Side-chain preferences of a minibinder against anaphase-promoting complex subunit 7

A phenylalanine on a helix of anaphase-promoting complex subunit 7, from flowering plants (Mesangiospermae), marks the site considered here. Helices 2 and 3 of a 66-residue minibinder both rest against its ring. All structures and outcomes that follow are computational predictions, and none has been measured in an assay.

Target sequence: MEAARDSMAALLDAGIFDSAQTLGCFLVSSGGASNEASIPMKAESLVLHGDALYGGKEFRRALNAYKQAVQCSKSIPRQATSTARISVSTTGRSPSPSSSNVMPFNENEVKSKIAICHSALHEYREALQEMEGIPSKMRNLKMNLMLGKLYRISRNNRVAAICYKECLRQCPYVFEAIAALAEMGLSSKEFSLLFAQAPNRGGKPPGDFLDAQRWWNVM

Starting binder sequence: SNALREAAAKMSALDAAKVVIKGLLDIARRKRTGDPSFDEEKDRALAKLLMEIFDEVIARLKELAQ

Co-folded model of the target and the binder:
Amino acid sequence: MEAARDSMAALLDAGIFDSAQTLGCFLVSSGGASNEASIPMKAESLVLHGDALYGGKEFRRALNAYKQAVQCSKSIPRQATSTARISVSTTGRSPSPSSSNVMPFNENEVKSKIAICHSALHEYREALQEMEGIPSKMRNLKMNLMLGKLYRISRNNRVAAICYKECLRQCPYVFEAIAALAEMGLSSKEFSLLFAQAPNRGGKPPGDFLDAQRWWNVM
Amino acid sequence: SNALREAAAKMSALDAAKVVIKGLLDIARRKRTGDPSFDEEKDRALAKLLMEIFDEVIARLKELAQ
């Protein structure tokens, strides 16, 4: 599985989606999946297959693969087996609920992938329902931005603004959130308060910080 | 870098932010879509300038909170 995960990541990063989809099909159908010890591996393979399908713009198929992965993962015991524990030991934190430590993937991250597929299929109500199932304290920057967009499509500007403001609390360079808030009528005073709360630009530059060069490269 | 900075300074901080962000998002769109109007050297220099102005505008907005 480690070599397959690395190969999939390389194919997806390179944009070689036909090969990625072939690998995904192989991983899901390969013959090791006849016992309950292989259920975590099947669930992970379904996520990887979904990633390949999404990369190739097969959004309905990707959606189905991700949903199957979530359904498959519901059969995994919350009390970790040694196999499931291996995937969690890299976190190094461990005092959190041990049930989250046995999952072959981040459940909330897969929910966001399901929502992205729904959005690509113009199924915005379903996308929003999926994202609302993610606890607010578990939402990262990307999830809050997606929620802001989905609430605007739903004409719920008040809740959309809350989501966009959370984006700016984490990162003042979320330009789309600034533009959306301004379009919705947020005042200069309100922006001033938001930017006063945001992390200082001179804070922790590696990884979280966007300067012009890093912005250019990511684009 | 002088004319664009002067224009941004004459605007409210919020209006300047809107203009700068629109410029940055336009460059990003043209770069990603392979727009024929995209010029690697010129648009990279413009993006650098717009980011500098953005930082200046954000500083102006932060001072309003004080």

That phenylalanine is F175, and like every residue numbered above 66 it belongs to the target. Initially, binder residues I21, L24, M51 and F54 surround it, while the interface extends to F191 and F195 on one side and to W215 and W216 on the other. Each mutant is built from and compared with the best design so far, called the reference. Its substitutions are carried forward only if it ranks higher.

The substitution L14Y, in helix 2, likely disfavors complex formation. The leucine lies against target S188 and F191, whereas the tyrosine mutant cannot be placed reliably on the target. The starting interface may accommodate a larger, more polar ring poorly, although no modelled contacts are available to confirm this.

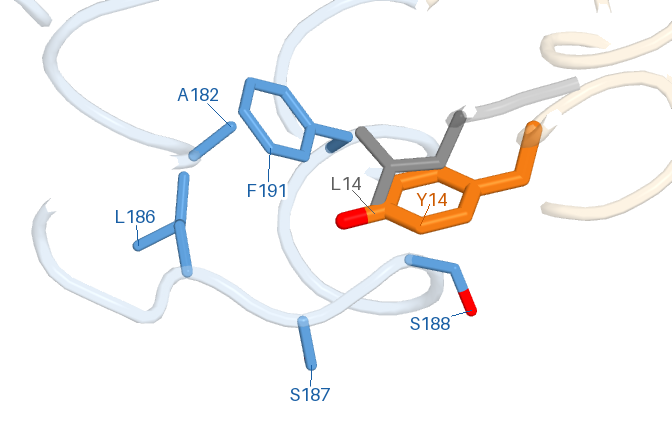
L14Y near A182, L186, S187, S188 and F191, with the old side chain in gray, the new one in orange and target residues in blue. Each close-up shows one of several predicted models, with close polar atoms joined by dashes; the description keeps to bonds found in a majority of the models.

Put simply, F54H with I58V is predicted to make the binder hold the target less tightly. In helix 3 of the reference, F54 meets Y173, F175 and I178, and I58 meets F195. The mutant's position on the target is uncertain. Both substitutions reduce hydrophobic surface facing aromatic residues, so either could be responsible.

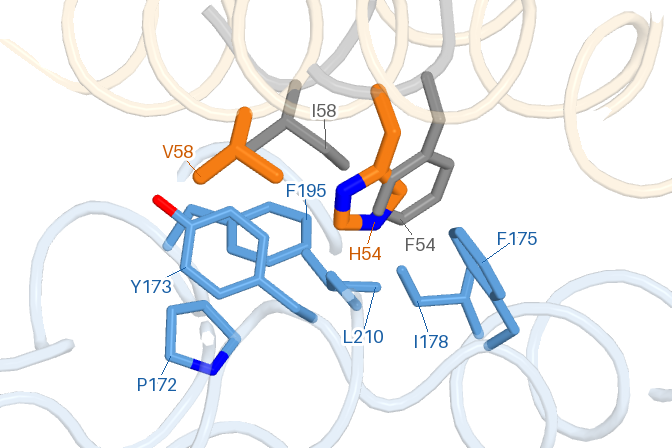
F54H and I58V with target residues including Y173, F175, I178 and F195.

Compared with the reference, the mutant carrying I27M and K62R is judged better in predicted binding. In helix 2, I27 touches W216, but M27 finds no lasting partner. In helix 3, R62 keeps the lysine's contact with F195 and adds a hydrogen bond to that residue's backbone. Arginine is well suited to donating such bonds, though its contribution is not isolated here. Both substitutions enter the reference.

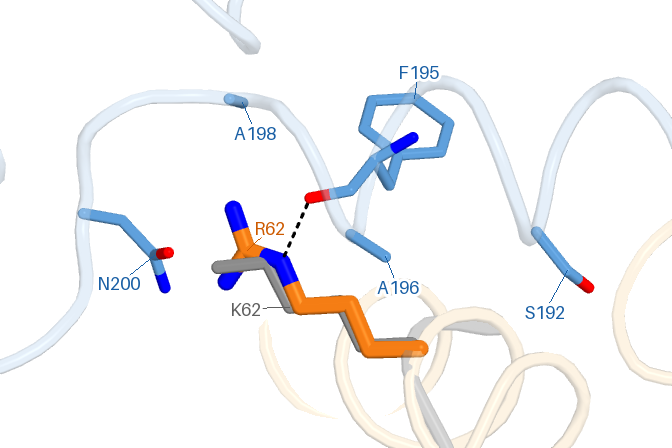
K62R beside target S192, F195, A196, A198 and N200.

The computed verdict on D55P is greatly reduced binding. D55 hydrogen-bonds to Y173 and lies against both it and F209, while the mutant yields no dependable complex. Proline cannot make that side-chain bond and has no amide hydrogen to sustain helix 3, so the loss plausibly involves both the contact and the helix.

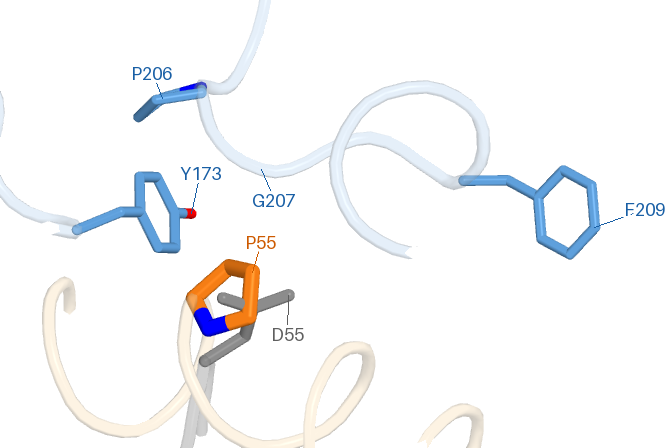
D55P with target Y173, P206, G207 and F209.

A17L likely favors complex formation, and by a large margin. The alanine in helix 2 has no consistent contact with the target, but leucine reaches I178 and F191, and binder I21 gains a contact with A179. The longer side chain appears to fill a hydrophobic space that a methyl group leaves empty. This mutant becomes the reference.

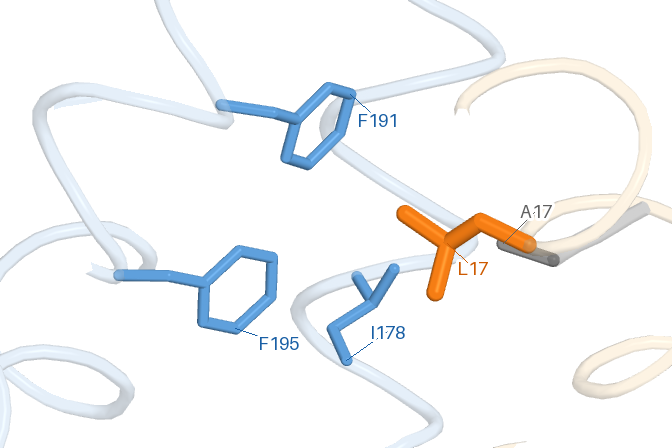
A17L with target I178, F191 and F195.

Together, L24F and E40I are expected to loosen the binder's hold. L24, in helix 2, touches F175 and W215, whereas phenylalanine keeps only F175. E40, in helix 3, rests on W216 and hydrogen-bonds to it, and isoleucine replaces neither interaction. Binder A28 also loses W215, and A47 loses W216. A weaker grip on these tryptophans may explain the decline, which cannot be assigned to either substitution alone.

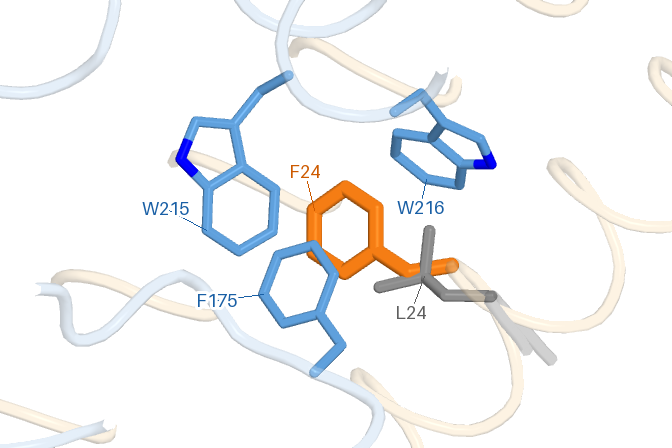
L24F beside target F175, W215 and W216.

Set against the reference, the L64E mutant is judged equivalent in modelled binding. Near the end of helix 3, leucine only grazes S188 and S192. Glutamate forms a hydrogen bond to S188, while binder K31 loses contact with M219. A bond at the rim competes with water and may therefore add little. The reference keeps L64.

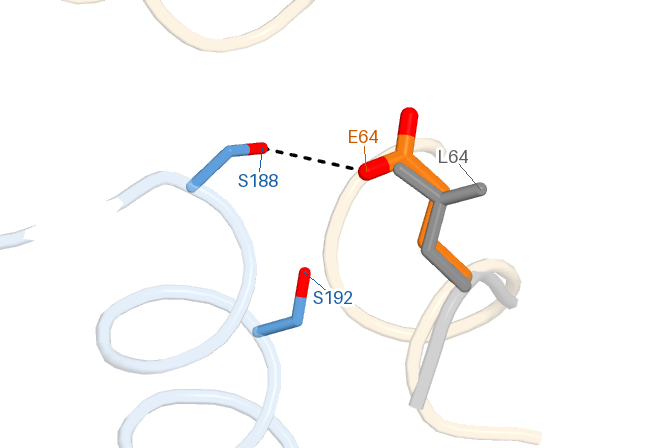
L64E beside target S188 and S192.

For I58A, the predicted verdict is much weaker binding. Isoleucine sits against F195, and with alanine no trustworthy arrangement of the complex emerges. This single substitution suggests that covering F195 requires hydrophobic bulk at position 58. It also makes I58V a plausible contributor to the earlier loss.

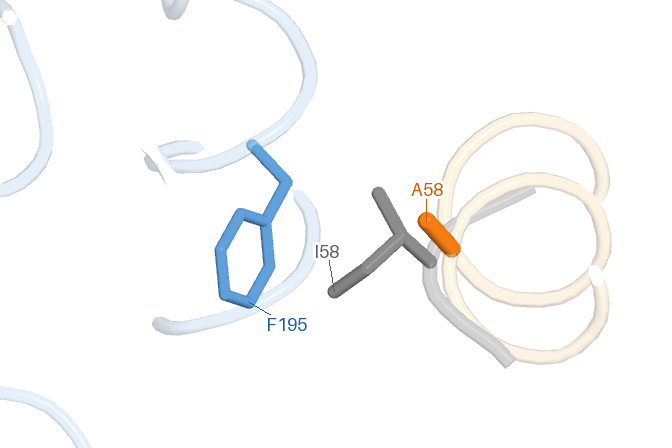
I58A and target F195, with the mutant laid onto the reference pose.

D43I combined with L64Y likely disfavors complex formation strongly. In helix 3 of the reference, D43 lies against W216 and L64 skims S188 and S192, but the mutant has no well-defined placement. Although position 64 accepts glutamate, it need not accept a bulky ring, so the cause could be the tyrosine, the loss of the aspartate, or both.

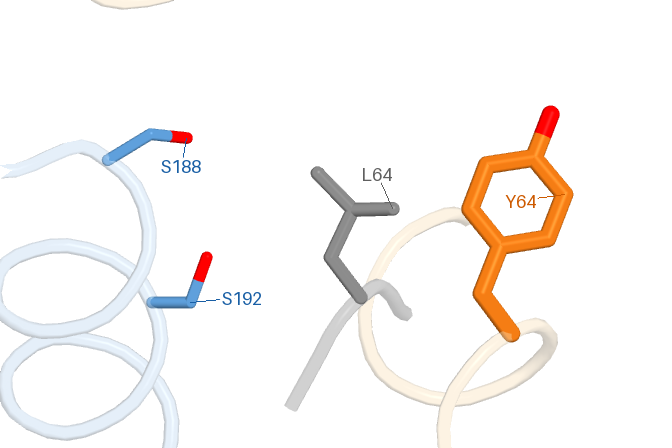
L64Y with target S188 and S192, the mutant superimposed on the reference pose.

Made in the present reference, L14Y is predicted to leave the binder sticking about as tightly as before. Tyrosine preserves the leucine's contacts with S188 and F191 and adds a hydrogen bond to the backbone of L186. The contrast with its effect on the starting design suggests that an interface now containing L17, M27 and R62 can absorb the change. L14 is retained.

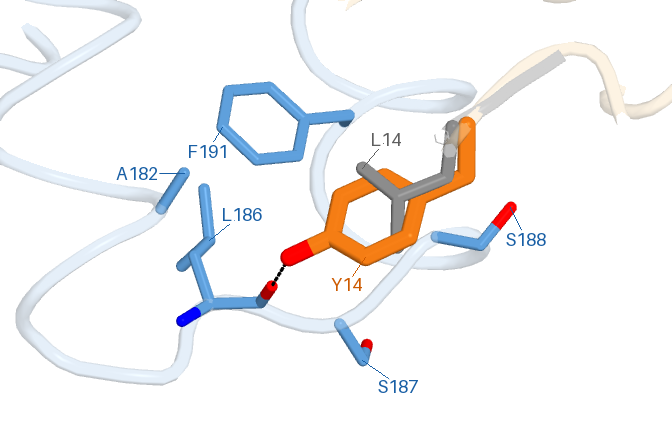
L14Y with target A182, L186, S187, S188 and F191.

The mutant bearing I21V and A28D, both in helix 2, is judged better than the reference in computed binding. Valine keeps the isoleucine's contacts with F175, I178 and A179. Position 28 exchanges W215 and M219 for contact with F209 and a hydrogen bond to N217, and the pose shifts. Binder L24 moves from W215 to F209, M27 leaves W216, and L17 gains F195, while K31 transfers its hydrogen bond from the backbone of W216 to that of L210. These contacts do not reveal which substitution supplies the gain, and both are carried forward.

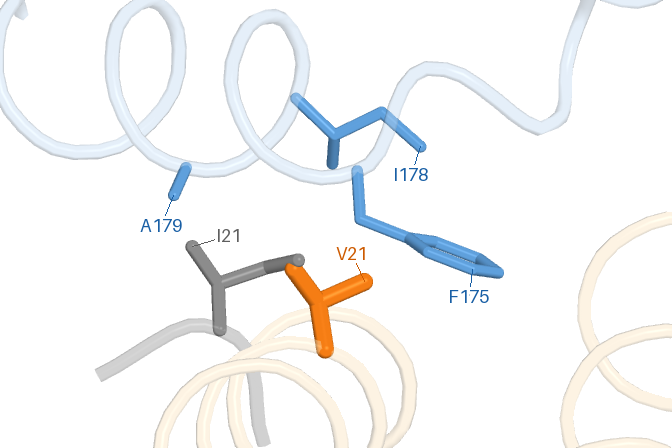
I21V beside target F175, I178 and A179.

The modelled verdict on L14Y with D28A is essentially unchanged binding. Y14 again adds its bond to the L186 backbone. A28 gives up F209 and N217 to return to W215 and M219, and as the pose shifts, K31 regains the W216 backbone and loses its salt bridge with D211. Position 28 thus seems to select between comparable arrangements, which hints indirectly that V21 contributes to the preceding gain. The reference stands.

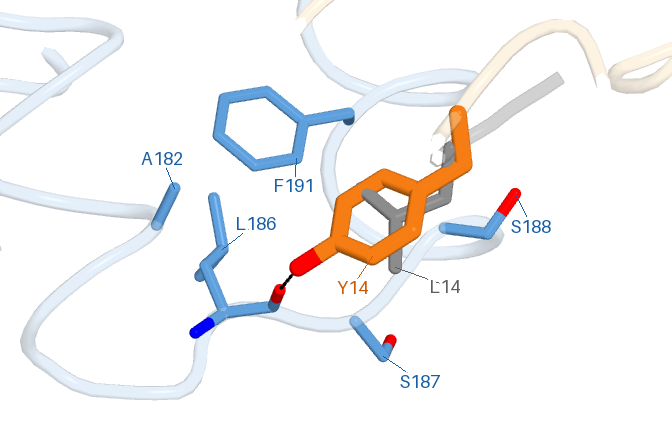
L14Y in the double mutant, near target L186, S188 and F191.

F54H paired with L61F likely leaves complex formation unaffected. Histidine retains Y173 and F175, loses I178 and hydrogen-bonds to the backbone of P172, which binder I58 now also touches. Farther along helix 3, F61 keeps the leucine's contact with F195 and backbone hydrogen bond to S192, and spreads onto S188 and F191. Either histidine is adequate in this background or the larger residue at 61 offsets its cost. Neither substitution is adopted.

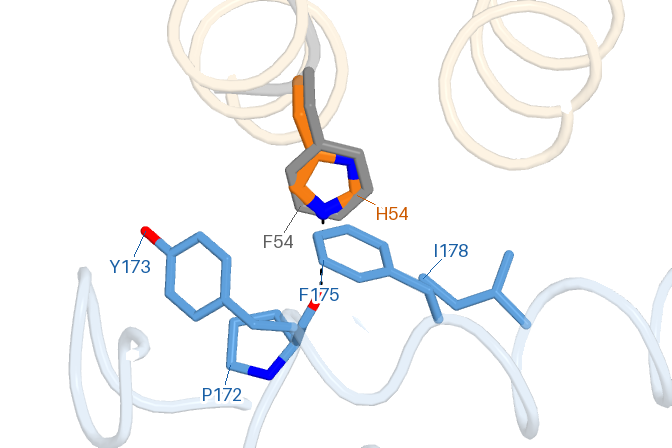
F54H with target P172, Y173, F175 and I178.

In short, D28E with L64E is expected to leave the binder's hold much as it is. E28 stays against F209 but lacks the aspartate's bond to N217, and E64, like the leucine, only brushes S188 and S192. The N217 bond therefore appears dispensable, and the reference is unchanged.

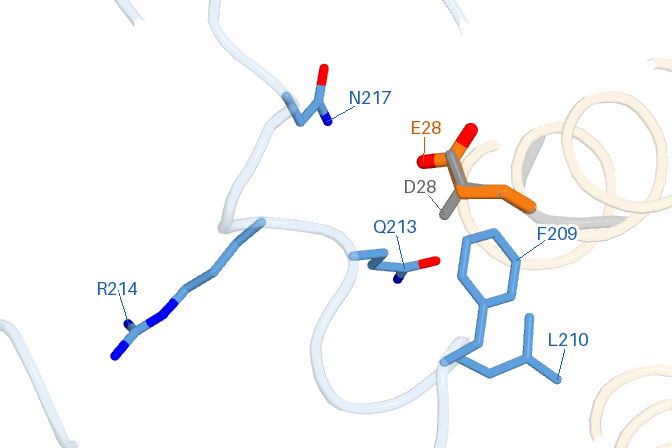
D28E among target F209, L210, Q213, R214 and N217.

Weighed against the reference, the R44S mutant is judged equivalent in predicted binding. The helix 3 arginine forms salt bridges with D208 and D211 and leans on L210, whereas serine scarcely reaches L210. Binder A47 moves from L210 to F209, and K31 loses its bond to the L210 backbone. Salt bridges to a possibly mobile segment may barely repay the cost of shedding water. R44 remains.

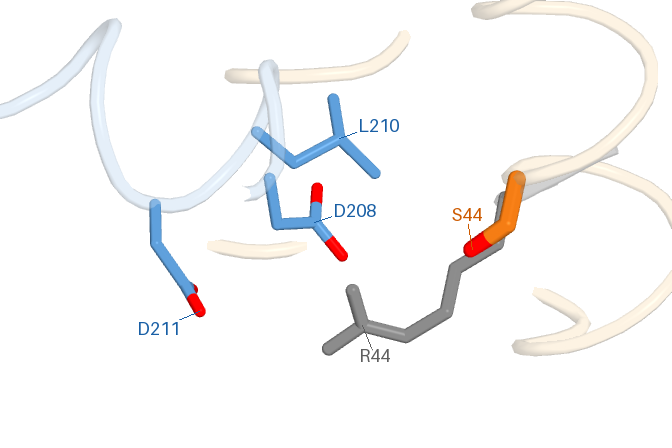
R44S beside target D208, L210 and D211.

The computed verdict on L25M is binding of about the same strength. In helix 2, methionine keeps the leucine's contacts with F175 and E176 and extends to A179. Binder A65 gains L193, while K31 loses its bond to the L210 backbone. The two hydrophobic side chains seem interchangeable here, and L25 is kept.

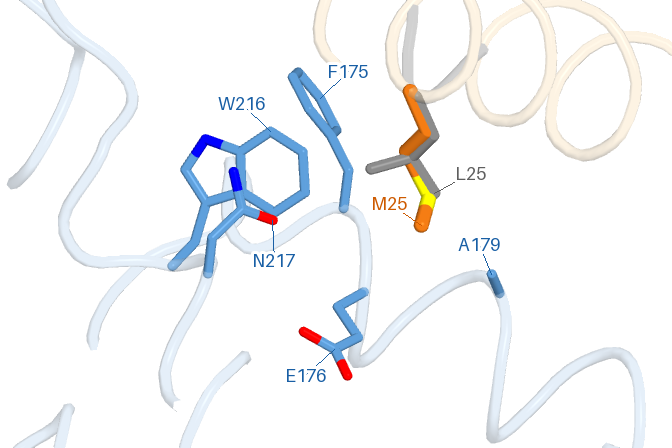
L25M with target residues including F175, E176 and A179.

The best design overall carries A17L, I21V, I27M, A28D and K62R. Its interface is modelled with confidence, and its predicted binding is far better than that of the starting design.

Final binder sequence: SNALREAAAKMSALDALKVVVKGLLDMDRRKRTGDPSFDEEKDRALAKLLMEIFDEVIARLRELAQ

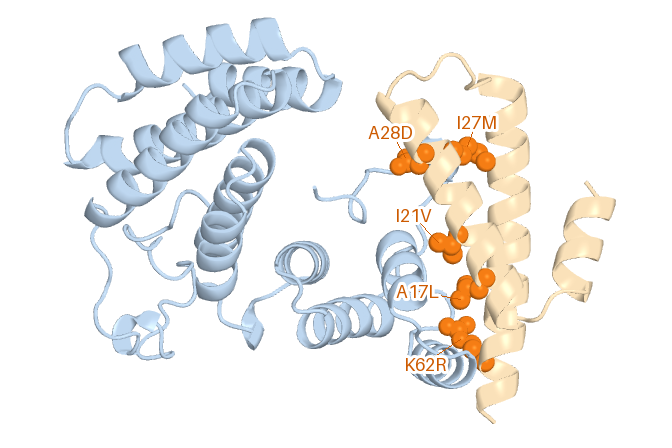
The whole final complex, with the target in pale blue, the binder in pale orange and the side chains that differ from the start as orange spheres.

The predictions chiefly favor hydrophobic coverage of target F175, I178, F191 and F195. The clearest evidence is for substantial aliphatic side chains at binder positions 17 and 58, where leucine and isoleucine, respectively, far outperform alanine. V21, L24, L25, M51 and F54 complete the nonpolar face around F175. Among polar residues, the favored design has an aspartate at 55, engaging Y173 and K204, and an arginine at 62, bonding to N200 and to the backbone of F195, A198 and P199, although the arginine's benefit is seen only alongside I27M.

In the later backgrounds, the predictions tolerate tyrosine at 14, methionine at 25, alanine or glutamate at 28, serine at 44 and glutamate at 64, and extra hydrogen bonds at the rim bring no evident gain. They disfavor proline at 55 within helix 3 and a shortened side chain at 58. They also disfavor L24F with E40I and D43I with L64Y, pairs that each alter residues facing the target's tryptophans in the earlier pose.